Shaping an antibody Fv against an eL8 family protein

The surface that this antibody covers is mostly helical, with small and hydrophobic side chains bordered by loops bearing lysine and arginine. It belongs to a ribosomal protein eL8/eL30/eS12/Gadd45 domain-containing protein from the Terrabacteria group.

Target sequence: MNKGALGLAYAARKVVIGQEEVVKALQKKQLHLVLLATDASDNTTKKIKDKTNTYQIQLIHTHTSLDISSAIGKKNIKVIGIKDKGFSMMLK

Starting Fv: VH: QVQLVQSGAEVKKPGSSVKVSCKASGGISEEYMSSWVRQAPGQGLEYLGYIVSFVDLKNYNEKFKGRVTITADKSTSTAYMELSSLRSEDTAVYYCARNGSDDEDYYGPMAVWGQGTMVTVSS VL: DVVMTQSPLSLPVTLGQPASISCRSSQSLSDDYDDDFLNWFQQRPGQSPRRLIYKAYDRDSGVPDRFSGSGSGTDFTLKISRVEAEDVGVYYCMQDRYDPWTFGQGTKLEIK

A model of the two together, with the target as the first chain:
């Protein structure tokens, strides 16, 4: 994962953090990509997979919570949505 | 360590434009956020805007949005700030700054600063 | 815009004594993940600003451990446990949670 690009997307306010906020952003068609931690709970994993499929948004489910969280200087982030096409292309 | 070197001091007439360059060197990522801040003589710091170099994503302080243009040249690791329709109130030192990062992690905004560029606006 | 208010604006300190600078924001700088989007900068006479602290608490590399940040939400403090001659300068807080990013007015630290 390009942690630098994710960190910059965060700094530029082009990310949405957390299950509820990501689902809301999917419903508003604001996202180009979703990152889901491999160590997210089964409930979170199922919900995010279902929602990203419903709204036809690409899902990346290959990175741990540690990798995702450290890129933006946080802890325990399980789900993050990308609001910008340019950043989403760098993160795919 | 990353170093930011800015272009030299400029003296400008009211109504003209100025373009300040900010070149980075020393062990840098090509992916960065370049921020711009100014300081009028004897005054505090004022945020102008930023650019994210690889996606050409820009954010401007609304106070300056109509007069400030920020660009980047990724191939030369150089960011530029252009301020148009200059007034005497625009006399200030203009700084560039970059976000903090190591190889893979973000460490907040404005971690590394250029030396500053004095822009003097006088008739 | 988020207003950042520093106190005091002028801070004369005896060498070796502690100093404390307050920064208050007009809106909360905390997110739901306990991060505070508050930065501290030092500007020595005739120099560019230098970041001391980001995320309210995290000292930059090379910043002495006598500098520490504290606070949360709307109220933040920069502390210098023992002031040294090299600490003379102006200190600014800055928030990076809301557009546009905004600075406090600055606190001039002087040795009496």
């Amino acid at each position: 994962m390009n942690k630098g690009a994710l960190g910059l997307a965060y700094a530029a306010r082009k990310v949405v953090i957390g299950q509820e906020e990501v689902v809301k952003a999917l419903q508003k068609k604001q996202l180009h990509l979703v990152l889901l931690a491999t160590d997210a709970s089964d409930n979170t994993t199922k919900k995010i997979k279902d929602k990203t499929n419903t709204y036809q948004i690409q899902l990346i489910h290959t990175h741990t919570s540690l990798d995702i969280s450290s890129a933006i200087g946080k802890k325990n982030i399980k789900v993050i949505g990308i609001k910008d096409k340019g950043f989403s292309m760098m993160l795919k | 360590q990353v170093q930011l070197v800015q272009s030299g001091a400029e003296v400008k007439k009211p109504g003209s434009s100025v373009k300040v360059s900010c070149k980075a060197s020393g062990g840098i990522s090509e992916e960065y956020m370049s921020s711009w801040v100014r300081q009028a003589p004897g005054q505090g710091l004022e945020y102008l805007g930023y650019i994210v170099s690889f996606v050409d994503l820009k954010n401007y302080n609304e106070k300056f949005k109509g007069r400030v243009t920020i660009t980047a040249d990724k191939s030369t690791s150089t960011a530029y700030m252009e301020l148009s329709s200059l007034r005497s109130e625009d006399t200030a030192v203009y700084y560039c700054a970059r976000n903090g990062s190591d190889d893979e992690d973000y460490y907040g905004p404005m971690a590394v600063w250029g030396q500053g560029t004095m822009v003097t606006v006088s008739s | 815009d988020v207003v950042m208010t520093q106190s005091p604006l002028s801070l004369p300190v005896t060498l070796g004594q502690p100093a404390s600078i307050s920064c208050r924001s007009s809106q909360s700088l905390s997110d739901d993940y306990d991060d505070d989007f508050l930065n501290w900068f030092q500007q020595r006479p005739g120099q560019s600003p230098r970041r001391l602290i980001y995320k309210a608490y995290d000292r930059d590399s090379g910043v002495p451990d006598r500098f520490s940040g504290s606070g949360s939400g709307t109220d933040f403090t920069l502390k210098i446990s023992r002031v040294e001659a090299e600490d003379v300068g102006v200190y600014y807080c800055m928030q990076d949670r809301y557009d546009p990013w905004t600075f406090g007015q600055g606190t001039k630290l002087e040795i009496k």

Binder residues carry H: for the heavy chain or L: for the light chain, and target residues have no prefix. Numbering is sequential along each chain. Every structure and outcome here is predicted, and none is measured.

The starting design is the first lead. H:V52F/H:F54W enlarges two CDR-H2 residues: H:Val52 rests on Phe87, and H:Phe54 on Ala5, Leu8, Phe87 and Met90. Once these replacements are made, the predicted interaction is severely undermined. No reliable pose emerges, so crowding of this hydrophobic patch is only a plausible explanation.

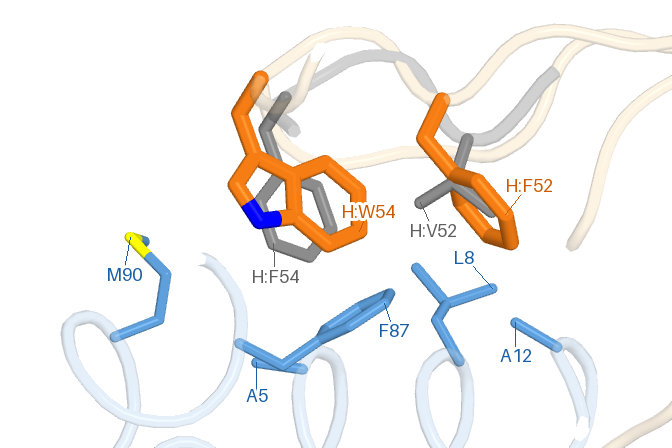
H:F54W and H:V52F are shown with Ala5, Leu8, Phe87 and Met90, with old side chains gray, new ones orange and target residues blue. Each close-up shows one of several predicted models, with close polar atoms joined by dashes; the text goes by what most predictions agree on, which may be fewer bonds.

L:K55A/L:D96G alters L:Lys55, which hydrogen-bonds to the Gly73 backbone, and L:Asp96, whose backbone bonds to Arg13. In terms of predicted binding, this is a long step backward from the current lead. The variant cannot be placed with confidence. Alanine lacks the lysine's donor group and glycine may loosen CDR-L3, so either could be responsible.

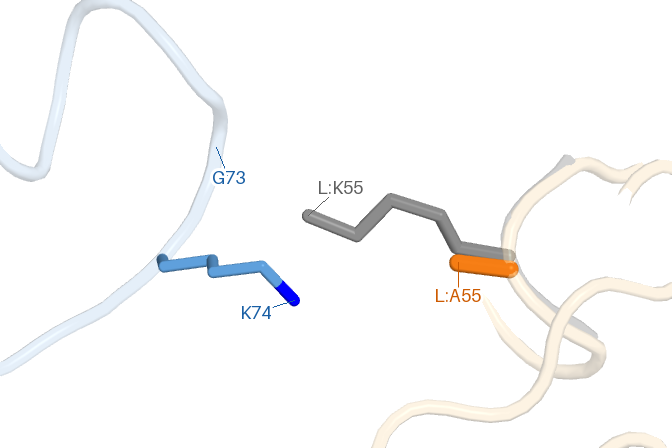
L:K55A is laid onto the earlier pose beside Gly73 and Lys74.

In H:F54I/L:R97Q, isoleucine replaces the ring lying against Ala5, Leu8, Phe87 and Met90, and glutamine replaces an arginine whose backbone bonds to Arg13. When the pair is applied, binding is expected to strengthen, and this variant becomes the current lead. H:Ile54 retains only Met90, while L:Gln97 keeps the backbone bond. Removing a positive charge near Arg13 may relieve repulsion, although neither replacement is tested alone.

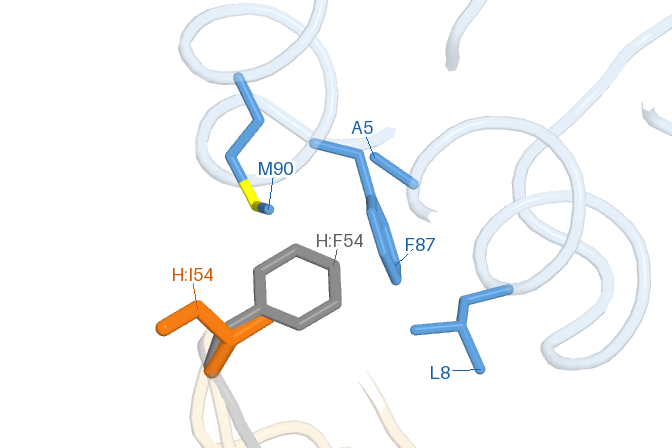
H:F54I is shown with Ala5, Leu8, Phe87 and Met90.

H:V52Y/L:D35H changes a valine now touching Leu8 and Phe87, and an aspartate salt-bridged to Lys74. Set against the current lead, the variant shows far inferior predicted binding. As with phenylalanine at H:52, no dependable pose is found. A ring may be too bulky here, though losing the acidic partner of Lys74 could matter as much.

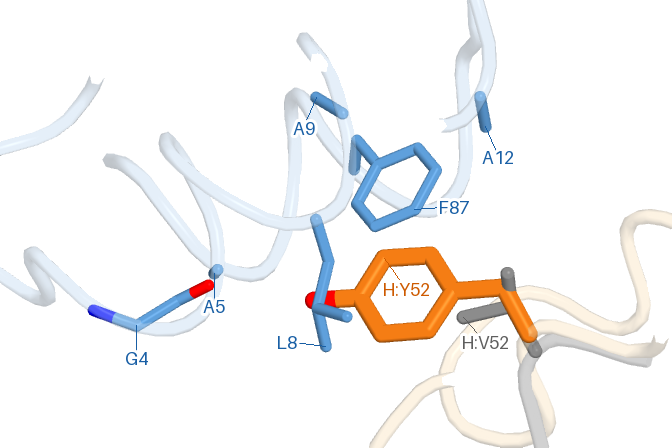
H:V52Y is laid onto the earlier pose near Ala5, Leu8, Ala12 and Phe87.

Consider H:L57T/H:D105E, where the leucine lies against Lys14 and Phe87 and the aspartate grazes Ser70. Predicted affinity is neither appreciably raised nor lowered, and the current lead stays. H:Thr57 still meets Phe87, and H:Glu105 brushes Ser70 and Ala71, which suggests that the Lys14 contact is dispensable.

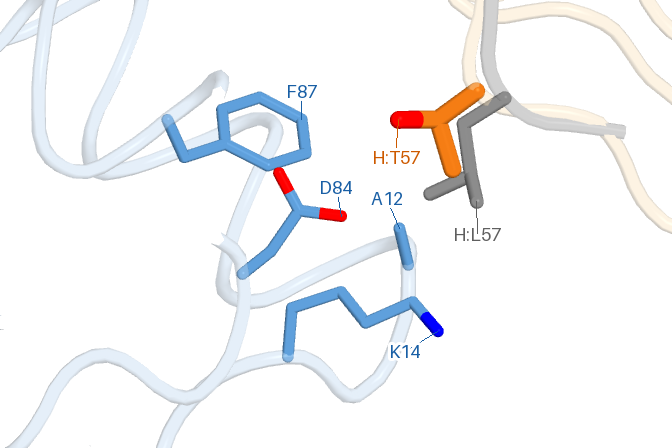
H:L57T is shown with Ala12, Lys14, Asp84 and Phe87.

H:N99D/L:D31T replaces an asparagine that just reaches Leu8 and the other aspartate paired with Lys74. It would seem that this leaves computed affinity much lower. There is no trustworthy pose to inspect, but a lost salt bridge and a new charge near a hydrophobic residue are both likely costs.

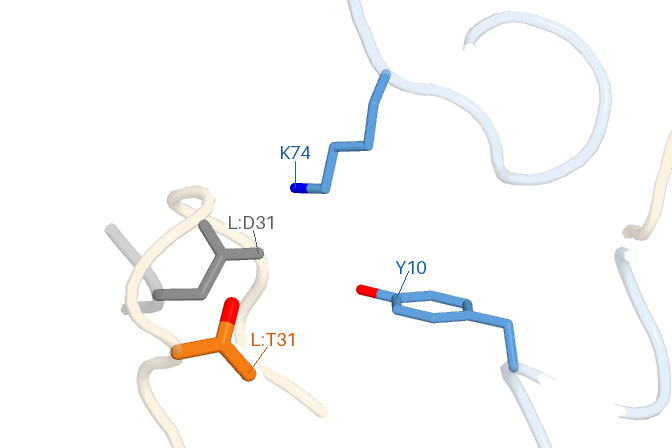
L:D31T is shown with Tyr10 and Lys74.

H:M33H/L:D96W exchanges a methionine covering Ala11 and Ala12 and an aspartate now only skimming Arg13. Once the pair is introduced, the predicted interaction is about as strong as before, and the current lead is retained. The Fv, however, sits differently: L:Trp96 lies against Thr54 and bonds to it through the backbone, while H:His33 grazes Gln56. The tie therefore says little about what the original site tolerates.

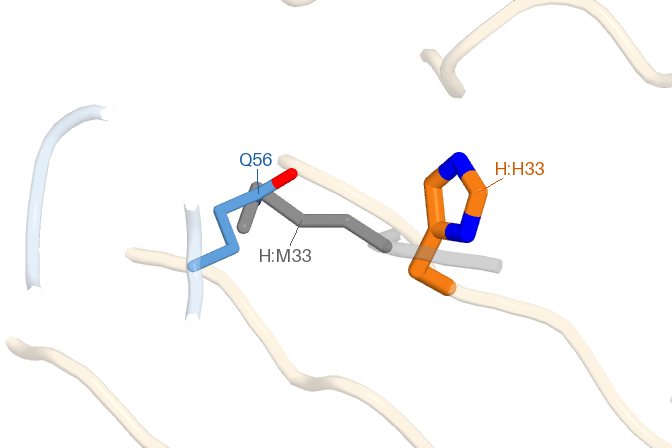
H:M33H is shown near Gln56, with the earlier binder laid onto the variant's pose.

H:V52I/H:Y106H alters the valine on Leu8 and Phe87 and a CDR-H3 tyrosine on Gly7, Ala11 and Ile72. For modelled binding, this is neither a gain nor a loss, and the variant is set aside. H:Ile52 keeps both partners, whereas H:His106 only brushes Ser70, Ala71 and Gly73. H:Met33 and H:Tyr50 lose their packing against Ala12, but H:Tyr107 settles on Ile72, perhaps compensating.

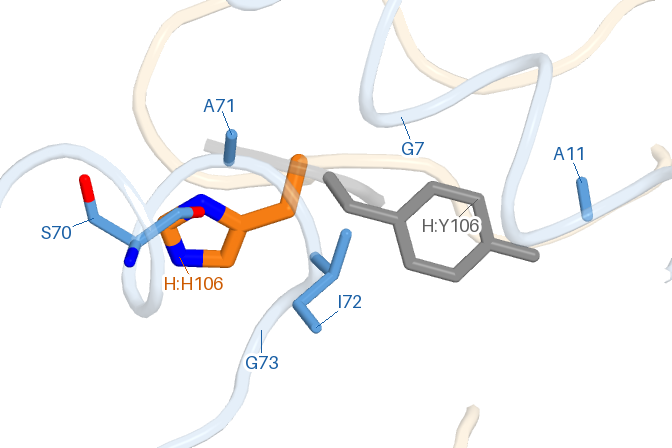
H:Y106H is shown with Gly7, Ala11 and Ser70 through Gly73.

H:V52I/L:D32N pairs the same replacement at Leu8 and Phe87 with one at a CDR-L1 aspartate that has no steady target partner. When these are applied, predicted binding strengthens, and the variant becomes the current lead. H:Ile52 again keeps its partners, packing against Ala12 is again lost, and L:Asn32 gains no lasting contact. Isoleucine may fill the space better than valine without a ring's bulk, but the contacts do not establish the cause.

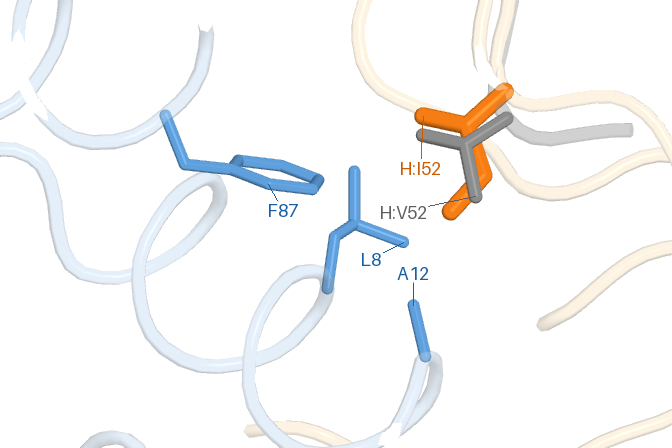
H:V52I is shown with Leu8, Ala12 and Phe87.

H:D105G/L:D58N removes two acids, the first resting on Ser70 and the second lacking a stable target contact. Compared with the current lead, the variant has superior computed binding and takes its place. H:Gly105 lightly touches Lys3, Ser70 and Ala71, and L:Asn58 still has no steady partner. The contacts offer no clear explanation, though glycine might let CDR-H3 settle with less strain.

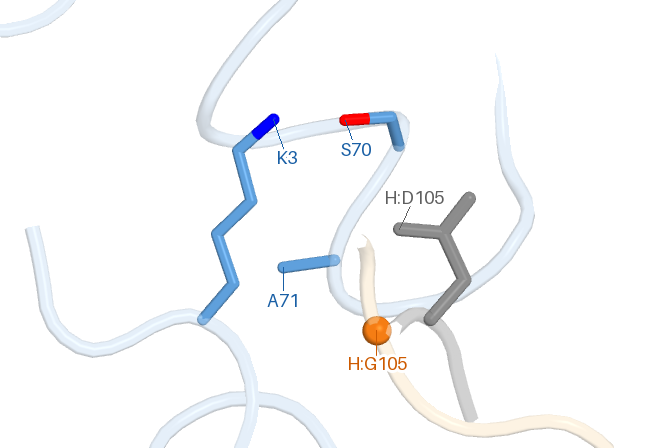
H:D105G is shown with Lys3, Ser70 and Ala71.

Consider H:Y50W/L:F37L, where the tyrosine scarcely reaches Ala12 and the phenylalanine lies against Tyr10 and Arg13. Predicted affinity is raised, and both replacements are carried forward. H:Trp50 now covers Ala12, and L:Gln97 regains a backbone bond to Arg13. L:Leu37 only skims its partners, and L:Asp35 loses a hydrogen bond to Tyr10. The larger indole plausibly reaches the small alanine well enough to outweigh these losses.

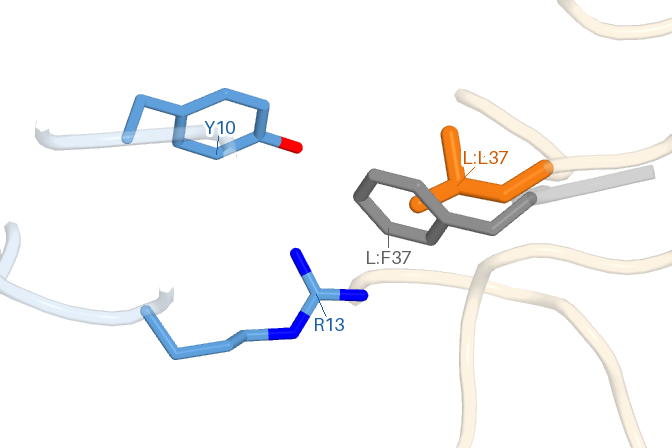
L:F37L is shown with Tyr10 and Arg13.

H:S34L/L:L37F changes a serine with no steady target contact and returns phenylalanine where leucine skims Tyr10 and Arg13. This appears to leave predicted affinity higher, and the variant becomes the current lead. L:Phe37 stands against Tyr10 again and H:Met33 recovers Ala12, although H:Glu31 lets go of Asn2 and Met90, and L:Asp31 loses a bond to Tyr10. Restored aromatic packing may help, as may an indirect effect of H:Leu34 on its neighbor.

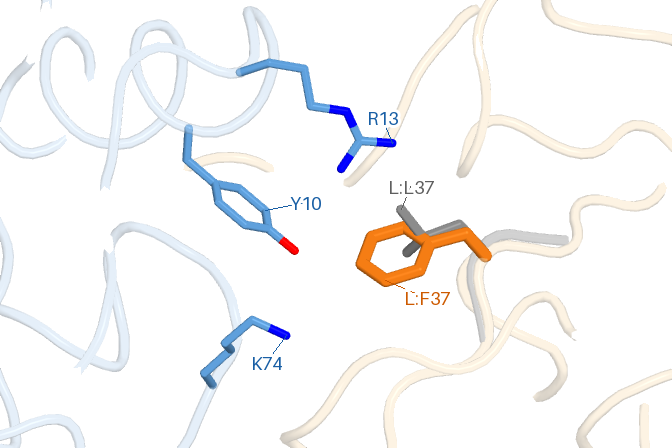
L:L37F is shown with Tyr10, Arg13 and Lys74.

H:W50Y/H:D103E replaces the tryptophan over Ala12 and an aspartate grazing Lys3. Once this is done, the predicted interaction is undermined, and the current lead stands. H:Glu103 still only grazes Lys3, H:Tyr50 hardly reaches Ala12, and H:Met33 loses that alanine too. H:Glu31 recovers Asn2 and Met90, which seems insufficient to make up for poorer coverage of Ala12.

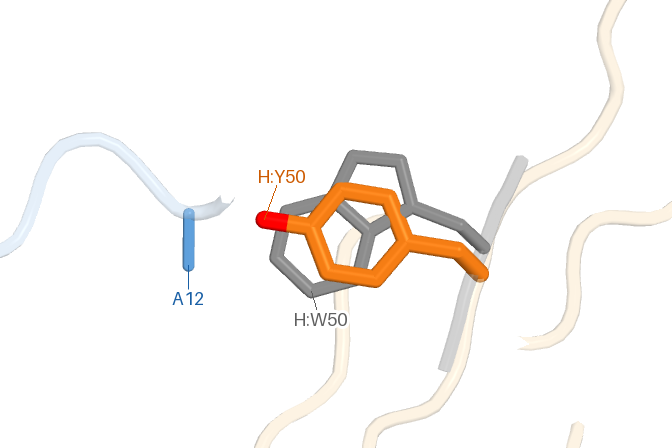
H:W50Y is shown with Ala12.

H:M33V/H:D103Y changes the methionine on Ala11 and Ala12 and the same aspartate near Lys3. In terms of predicted binding, it is a large step backward. H:Val33 merely brushes Leu8 and Ala11, H:Tyr103 remains marginal at Lys3, and L:Gln97 loses a hydrogen bond to Arg13. Short, branched valine probably lacks methionine's reach, though the tyrosine may share the blame.

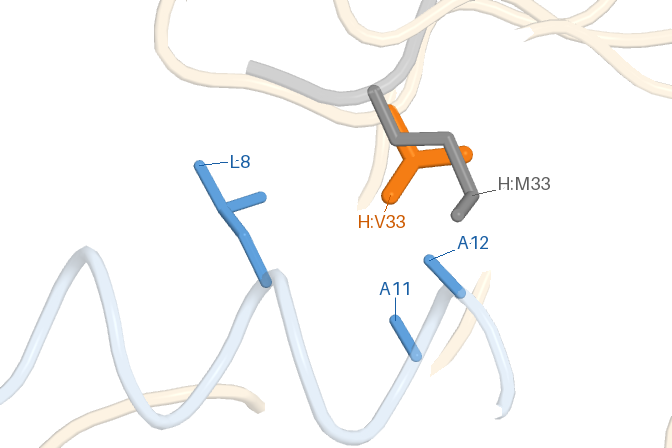
H:M33V is shown with Leu8, Ala11 and Ala12.

H:W50Y/L:Y33A alters the tryptophan on Ala12 and a tyrosine that lies against Ile17, Lys74 and Ile77 while bonding to the Ile17 backbone. When both are applied, binding is expected to weaken sharply. L:Ala33 keeps only Lys74. Coverage of Ala12 thins and H:Glu31 regains its partners as before, while H:Ile52 loses Leu8. The drop exceeds that of the other H:W50Y variant, suggesting a substantial role for the light-chain tyrosine.

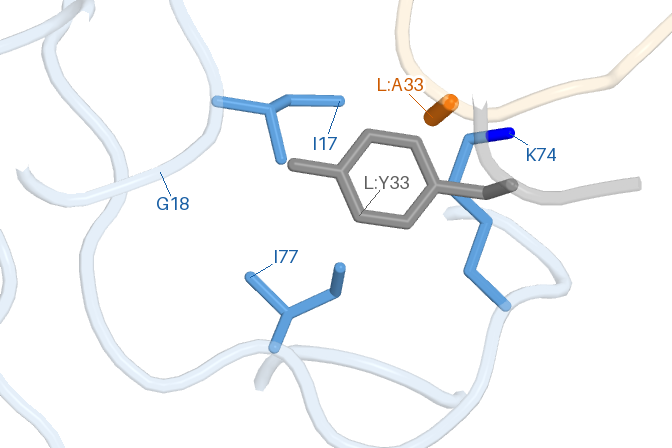
L:Y33A is shown with Ile17, Gly18, Lys74 and Ile77.

The best design overall carries H:S34L/H:Y50W/H:V52I/H:F54I/H:D105G and L:D32N/L:D58N/L:R97Q. It is predicted to bind far better than the starting Fv, through a confidently modelled interface.

Final Fv: VH: QVQLVQSGAEVKKPGSSVKVSCKASGGISEEYMLSWVRQAPGQGLEYLGWIISIVDLKNYNEKFKGRVTITADKSTSTAYMELSSLRSEDTAVYYCARNGSDDEGYYGPMAVWGQGTMVTVSS VL: DVVMTQSPLSLPVTLGQPASISCRSSQSLSDNYDDDFLNWFQQRPGQSPRRLIYKAYNRDSGVPDRFSGSGSGTDFTLKISRVEAEDVGVYYCMQDQYDPWTFGQGTKLEIK

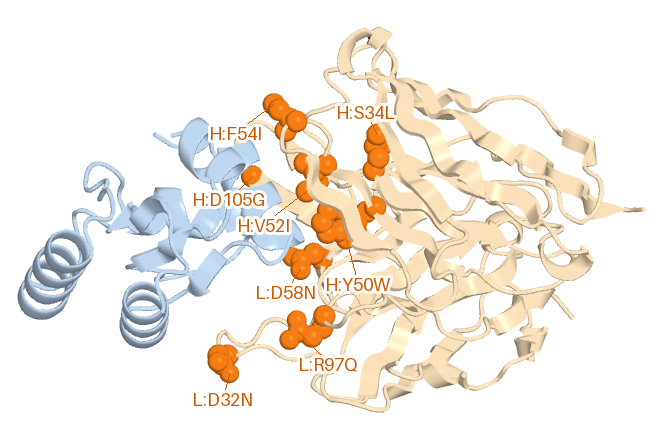
The final complex is shown with the target pale blue, the binder pale orange and side chains that differ from the start as orange spheres.

Because the replacements come in pairs, the preferences of single positions remain inferences. On the heavy chain, the predictions favor aliphatic side chains at H:52, H:54 and H:55 over Leu8, Phe87 and Met90, with leucine or threonine at H:57. The alanine patch at Ala11 and Ala12 suits long or broad hydrophobic residues, namely H:Met33 and H:Trp50. In the final model, H:Tyr106 also covers Gly7, Tyr10 and Ala11, and H:Glu104 pairs with Lys3.

On the light chain, the predictions favor aromatic rings at L:33 and L:37, against Ile17 and Tyr10 respectively, and acids at L:31 and L:35 around Lys74. They also favor keeping the bond from L:Lys55 to Gly73 and the backbone bonds from L:Asp96 and a neutral L:Gln97 to Arg13. They disfavor variants that put a ring at H:52, shorten H:Met33 to valine, strip the ring from L:Tyr33 or take an acidic partner away from Lys74.